A phenylalanine on a loop beside a β-sheet marks the binding site on this target, an archaeal Lrp/AsnC family transcriptional regulator. The starting design is a 67-residue minibinder. All structures and binding outcomes here are computed predictions, not measurements.

Target sequence: MIYGFVMVQCNTGLERNVYERLKTFDWVEELHPLFGEFDFILRVKADNPNHLAKHIIEEIRSIDGINHTKTFLEASFGPDSLETKG

Starting binder sequence: PPPLAPAPEPDVVIITPEEFEQIDRMLNVMRRVRRMLERGGLSEEEVKRQTEYVNSRLESMLRSLEN

Here is the predicted structure of the unmutated complex.
């Protein structure tokens, strides 16, 4: 299990659509609204980095209203569960 | 040109466990604010102030990490 954060910038006026879509993903553990350049920060999980990339490419990119994303991925050591304690 | 070939789309930054914890700690403010809003314990101005503080810190940190 790996963890990371995704910062999401929405097109103006589409924040609610993006919010509703992001809430549906089971790989998104937390969704927090922000004020500034980015509109949301997501705390995310996945089985491995490839699985997370697939979620981002296939699911996030399908959402109308997203302008930009930045992903911050915790350094993965595979079985080295350094971050299993939140 | 960056030493990495342009990634095939994702802007992905690898962060250390320490950096991860720092971001997660900043989110504690957001978690608390959300909980207090549910209970009616904060004014809208205080909520905005707390979330703007967290946002400013996150954007600054993320910018430094991207570079």

Binder residues 11–15 pair through their backbone with target T71, L73 and A75. A helix carrying F20 and L27 crosses target F5, and the following helix reaches the loop phenylalanine, target F35. Each mutant is built on the running best and compared with it. Residues belong to the binder unless marked as the target's.

T51I replaces a helical threonine that rests against target F35. Introduced into this binder, it is predicted to be neutral. Isoleucine meets the same ring, so a more hydrophobic side chain apparently adds little, and the starting design stays.

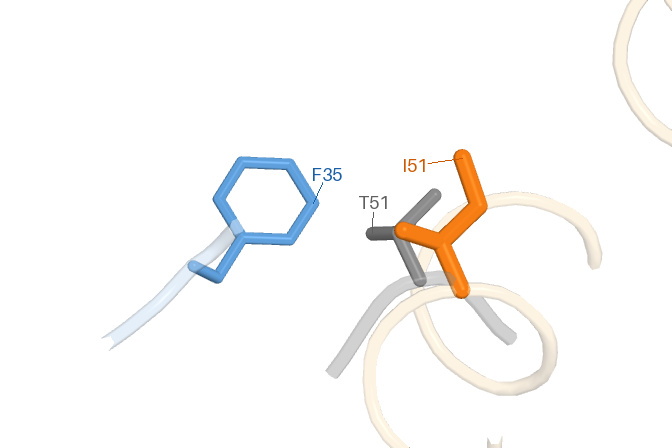
T51I beside target F35, with the old side chain gray, the new one orange and target residues blue. The close-ups each come from a single predicted structure, whose polar contacts are dashed; some don't hold up in repeat predictions, and the text doesn't count them.

The next mutant combines F20Y, L58I and E59F. F20 lies against target Y3, G4, F5 and E74, and L58 against target I41; E59 touches target G36 and hydrogen-bonds to the target E37 backbone. Predicted binding stays where it was. Y20 keeps its neighbours, I58 adds target M7, and F59 trades the hydrogen bond for packing on target M7, E37 and F38, perhaps an even exchange. None is kept.

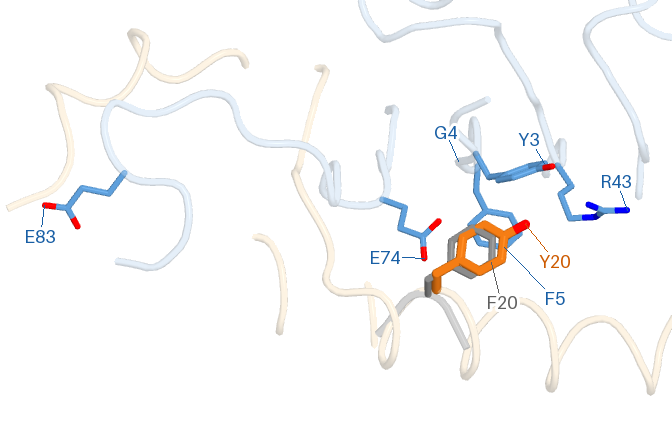
F20Y among target Y3, G4, F5 and E74.

K48R, E52R and N55S all face target F35. K48 contacts it, E52 grazes it, and N55 bonds to its backbone while touching it and target L34. The computed verdict is a gain, and all three are carried forward. Both arginines lie against F35, and serine preserves the asparagine's contacts. Arginine's flat, cationic end suits an aromatic ring, which may help, but the contributions cannot be separated.

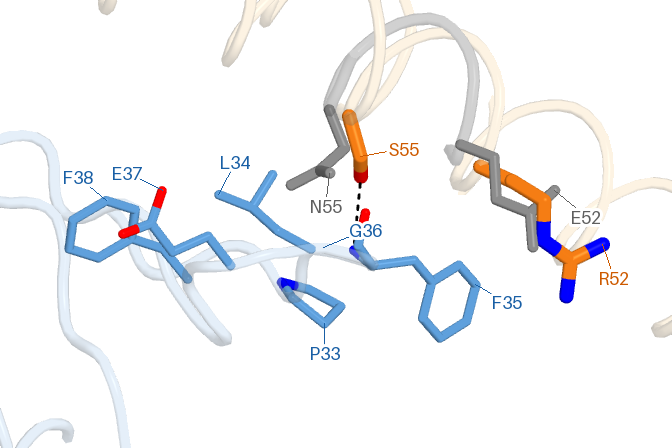
N55S and E52R at the target loop around L34 and F35.

E9F and E59Q alter a loop glutamate that brushes target R61 and a helical one now bonded to the backbone of target E37 and F38. Computationally, this mutant binds comparably to the running best and is set aside. F9 reaches target A53 and I56, while Q59 touches target M7 and bonds to the backbone of target F35 and F38. The added nonpolar contact seems insufficient.

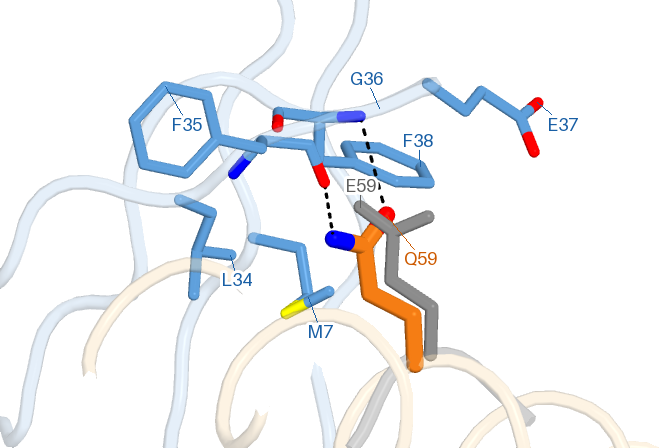
E59Q near target M7, F35 and F38.

R34L, S55Y and L62W arrive together. R34 skims target L31–P33, S55 holds target L34 and F35, and L62 sits on target M7 and F72. The binder is likely neither tighter nor looser, and is not retained. Leucine hardly reaches the target, Y55 spreads over target M7 and the loop but lacks serine's hydrogen bond, and W62 covers target K70–F72. Gains may be offset by losses, including the R52 contact with target F35.

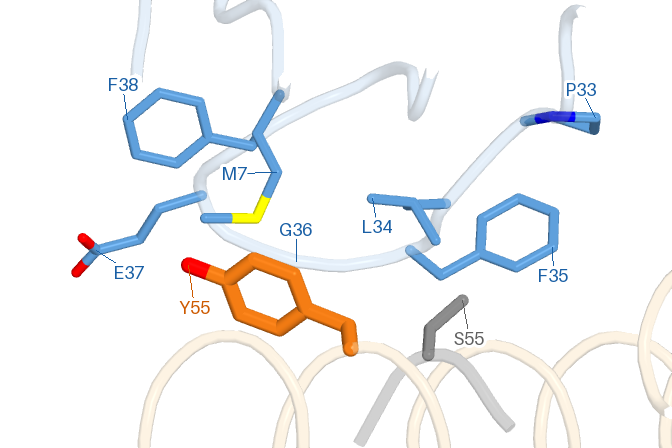
S55Y against target M7 and the loop from P33 to F38.

V12A, E59Q and E66A affect a valine on target T71, the loop-binding glutamate, and a salt bridge to target K70. The set is modelled as neutral and left behind. A12 still meets T71, Q59 again bonds to the loop backbone, and A66 loses the bridge, which therefore appears dispensable in this combination.

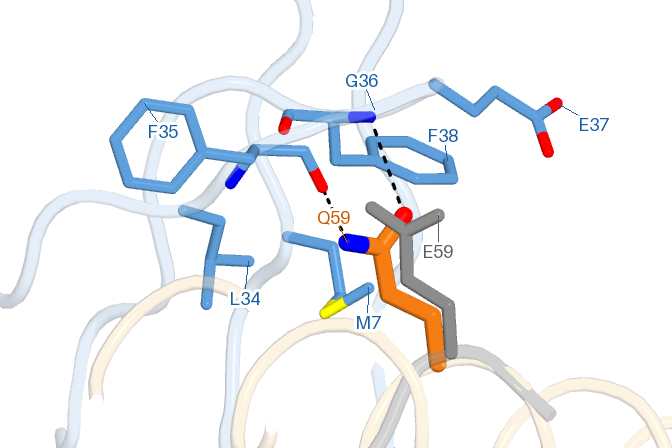
E59Q beside target M7, L34, F35 and F38.

E9I alone replaces the glutamate lying loosely near target R61. Expected binding does not move. Like phenylalanine, isoleucine finds target A53 and I56, but this contact by itself seems to earn little, and E9 remains.

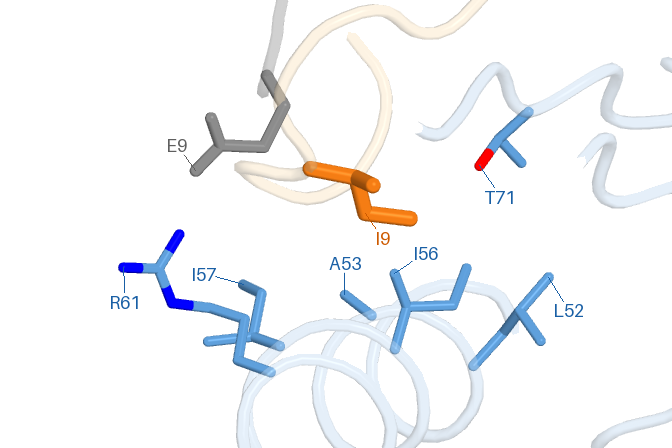
E9I near target A53, I56 and R61.

V13T and R31K modify a strand residue touching target F72 and an arginine that pairs with target E30 while lying near the like-charged target R43. The predicted result is neutral, so neither is adopted. T13 retains the F72 contact and the backbone bonds to target T71 and L73, and K31 retains the salt bridge, probably explaining the tolerance.

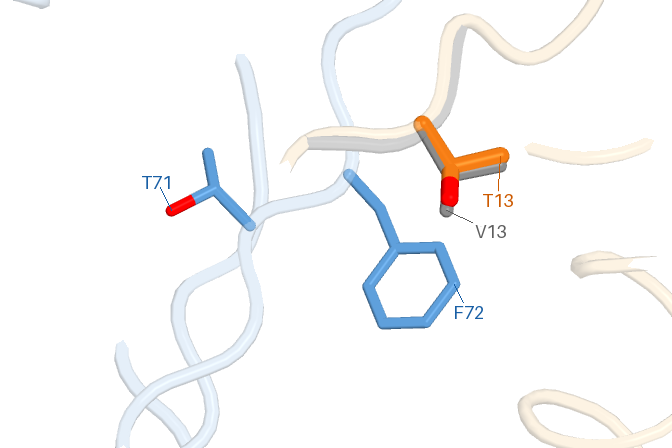
V13T beside target T71 and F72.

M30L, R52E and S55A change a methionine on target H32 and two residues on target F35. In the calculation, binding is comparable, and the running best stands. L30 and E52 keep those partners, whereas A55 touches only target L34. Neither the positive charge at 52 nor the hydrogen bond from 55 looks essential.

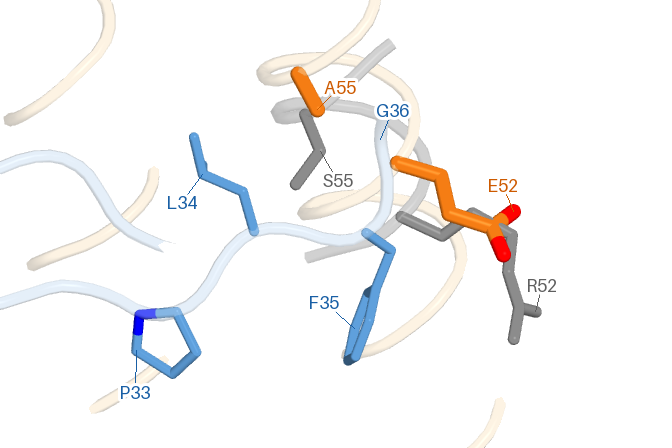
S55A and R52E near target L34 and F35.

P1S changes the N-terminal proline, which has no lasting contact with the target. It likely makes a tighter binder and joins the running best. Serine makes no stable contact either, so the interface offers no explanation.

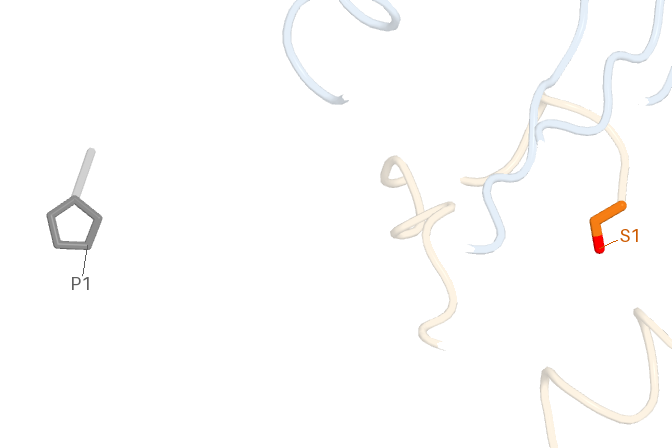
P1S, with the old binder laid onto the new pose and no target residue close enough to draw.

D11N alters an aspartate whose backbone pairs with target T71. The substitution is computed to be neutral and is not kept. Asparagine maintains the pairing and leans on target K70, suggesting that the charge here matters little.

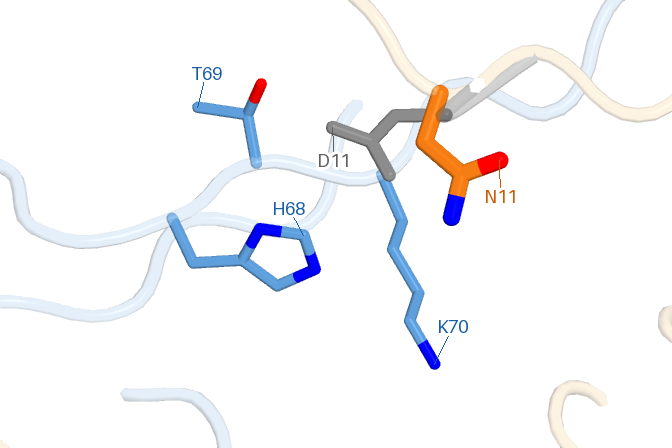
D11N near target H68, T69 and K70.

I14R, R31Q and L65V replace an isoleucine on target L73 and A75, the arginine paired with target E30, and a leucine just reaching target F72. Predicted binding gets worse, and the mutant is dropped. R14 leaves L73, touching target A75 and L82; Q31 forms no salt bridge; V65 settles on F72. Either the charge placed beside a nonpolar patch or the lost ion pair could be responsible.

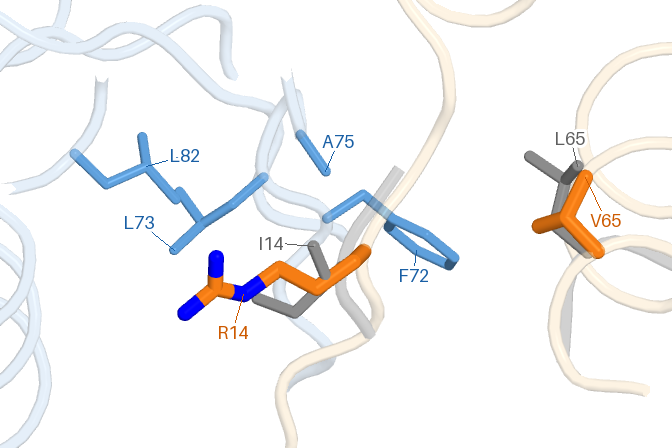
I14R and L65V near target F72, L73, A75 and L82.

D11N, V13S and I14V act on the stretch paired with target T71 and L73, where V13 touches target F72 and I14 touches target L73 and A75. The modelled verdict is neutral, leaving the running best unchanged. N11 and S13 preserve their backbone bonds, and V14 keeps only A75. Losing the L73 contact at position 14 thus seems tolerable with a small nonpolar replacement.

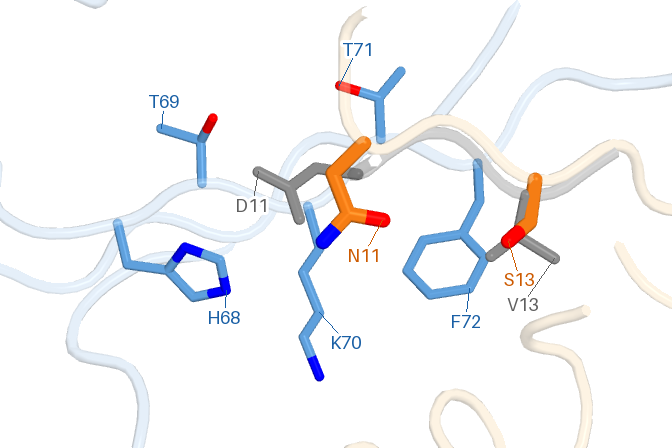
D11N and V13S along target H68 to F72.

E21R reverses the charge of a helical residue with no persistent target partner. Computed binding matches the running best, which is retained. Arginine also finds no partner, consistent with a position outside the interface.

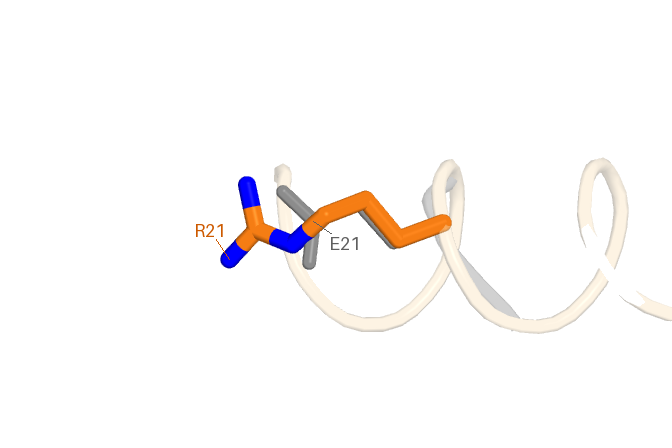
E21R, with no target residue near enough to show.

P8L, E9I and S55V involve two residues currently without stable target contacts and the serine bonded to target F35. Together they likely tighten binding, and all are carried forward. L8 brushes target N50, A53 and I57, I9 nestles among target P49, L52, A53 and T71, and P10 gains target R61. V55 keeps only target L34. Since E9I alone was neutral earlier, removing the neighbouring proline may let it seat better, although V55 or the inherited S1 could also contribute.

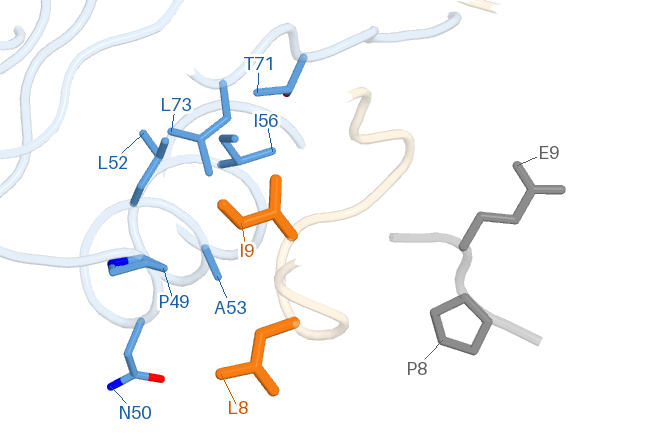
E9I and P8L near target P49, N50, L52 and A53, with the old binder laid onto the new pose.

D24K, R34E and V47L change an aspartate salt-bridged to target R43, an arginine bonded to the target L31 backbone, and a valine grazing target F35. Introduced together, they are a large predicted setback and are discarded. K24 touches target F5 but puts positive charge beside R43, E34 bonds to target H32 instead, and L47 loses touch. Turning attraction into repulsion at R43 is a plausible cause, though it is not tested alone.

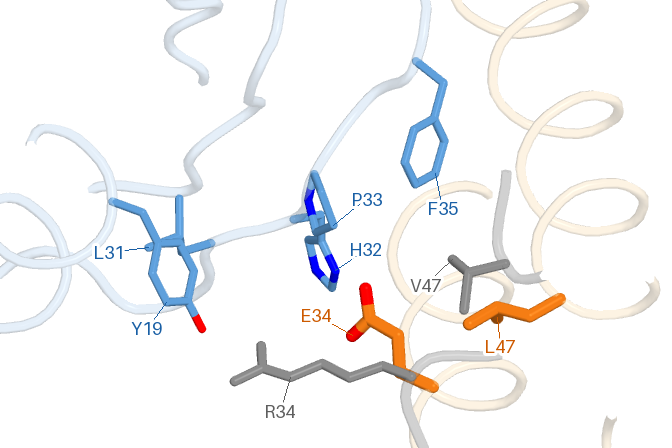
R34E and V47L near target L31, H32 and F35.

V12S replaces the strand valine resting on target T71. Binding is predicted to weaken, so valine stays. Serine still touches T71, but P10 loses target I56 and R61. Alanine was tolerated in an earlier combination, so polarity may matter more than size here, perhaps by unsettling the adjacent loop.

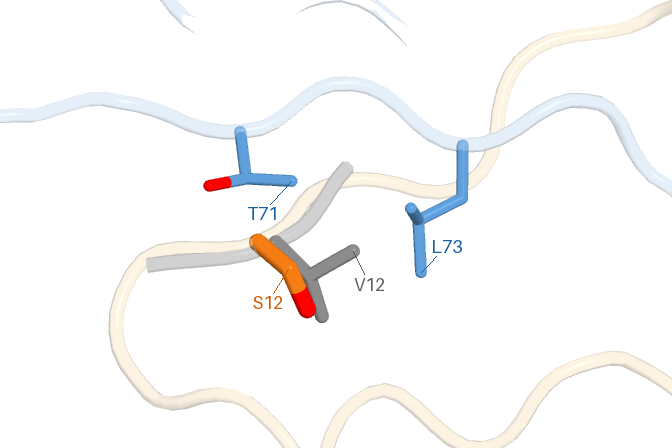
V12S beside target T71 and L73.

P6A and V13S change a proline against target P49 and the valine on target F72. Computationally, this binder compares favorably and becomes the running best. A6 only skims target P49 and L73, while S13 keeps the valine's contacts, so no new interaction explains the gain. V13S was part of a neutral mutant earlier, which hints at P6A without isolating it.

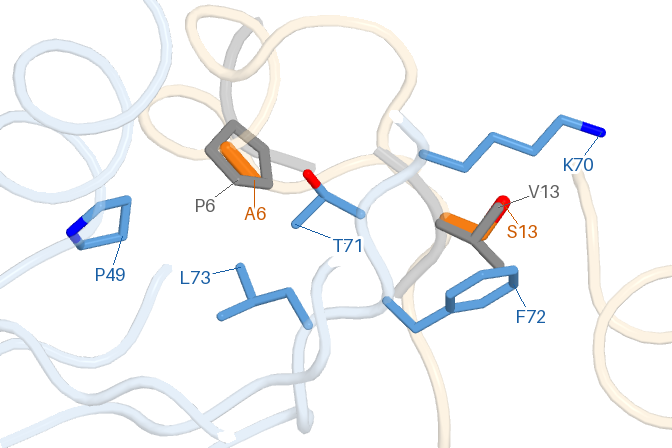
V13S and P6A near target P49, T71, F72 and L73.

L4E replaces an N-terminal helix leucine that has no regular contact with the target. The change is predicted to be neutral and is not adopted. Glutamate likewise stays unengaged, which probably accounts for the indifference.

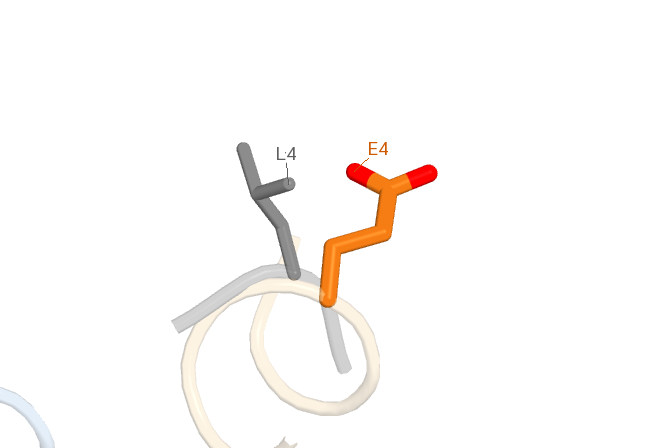
L4E, with no target residue within drawing range.

The best design overall carries P1S, P6A, P8L, E9I, V13S, K48R, E52R and N55V. It is predicted to bind far better than the starting design, with a confidently modelled interface.

Final binder sequence: SPPLAAALIPDVSIITPEEFEQIDRMLNVMRRVRRMLERGGLSEEEVRRQTRYVVSRLESMLRSLEN

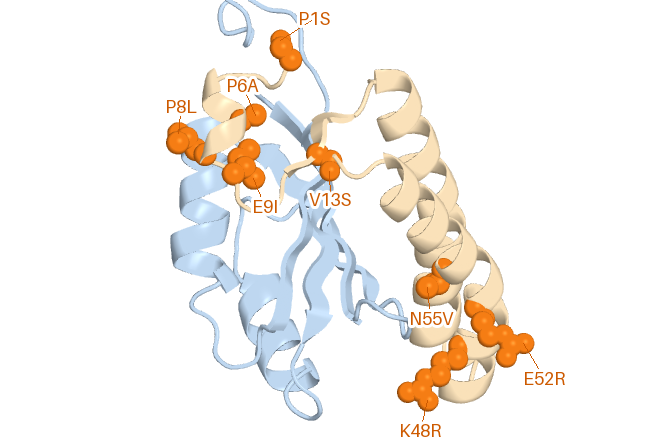
The final complex, with the target pale blue, the binder pale orange and side chains that differ from the start as orange spheres.

For this target, the predictions favor a strand paired with target T71, L73 and A75, with nonpolar side chains at 12 and probably 14; position 13 accepts small polar ones. Hydrophobic residues at 8 and 9, in combination, suit the target helix around P49 and A53. F20, I23 and L27 cover target F5, and L62 and L65 cover target F72. At the loop, the best design places V47 and R48 on target F35 and V55 on target L34, while E59 bonds to the backbone; extra bulk here brings no predicted benefit.

The predictions also favor keeping an acid at 24 for target R43 and a base at 31 for target E30. Serine at 12 is best avoided. So, on the less certain evidence of combined mutations, are positive charge at 14 or 24, glutamine at 31, glutamate at 34 and leucine at 47.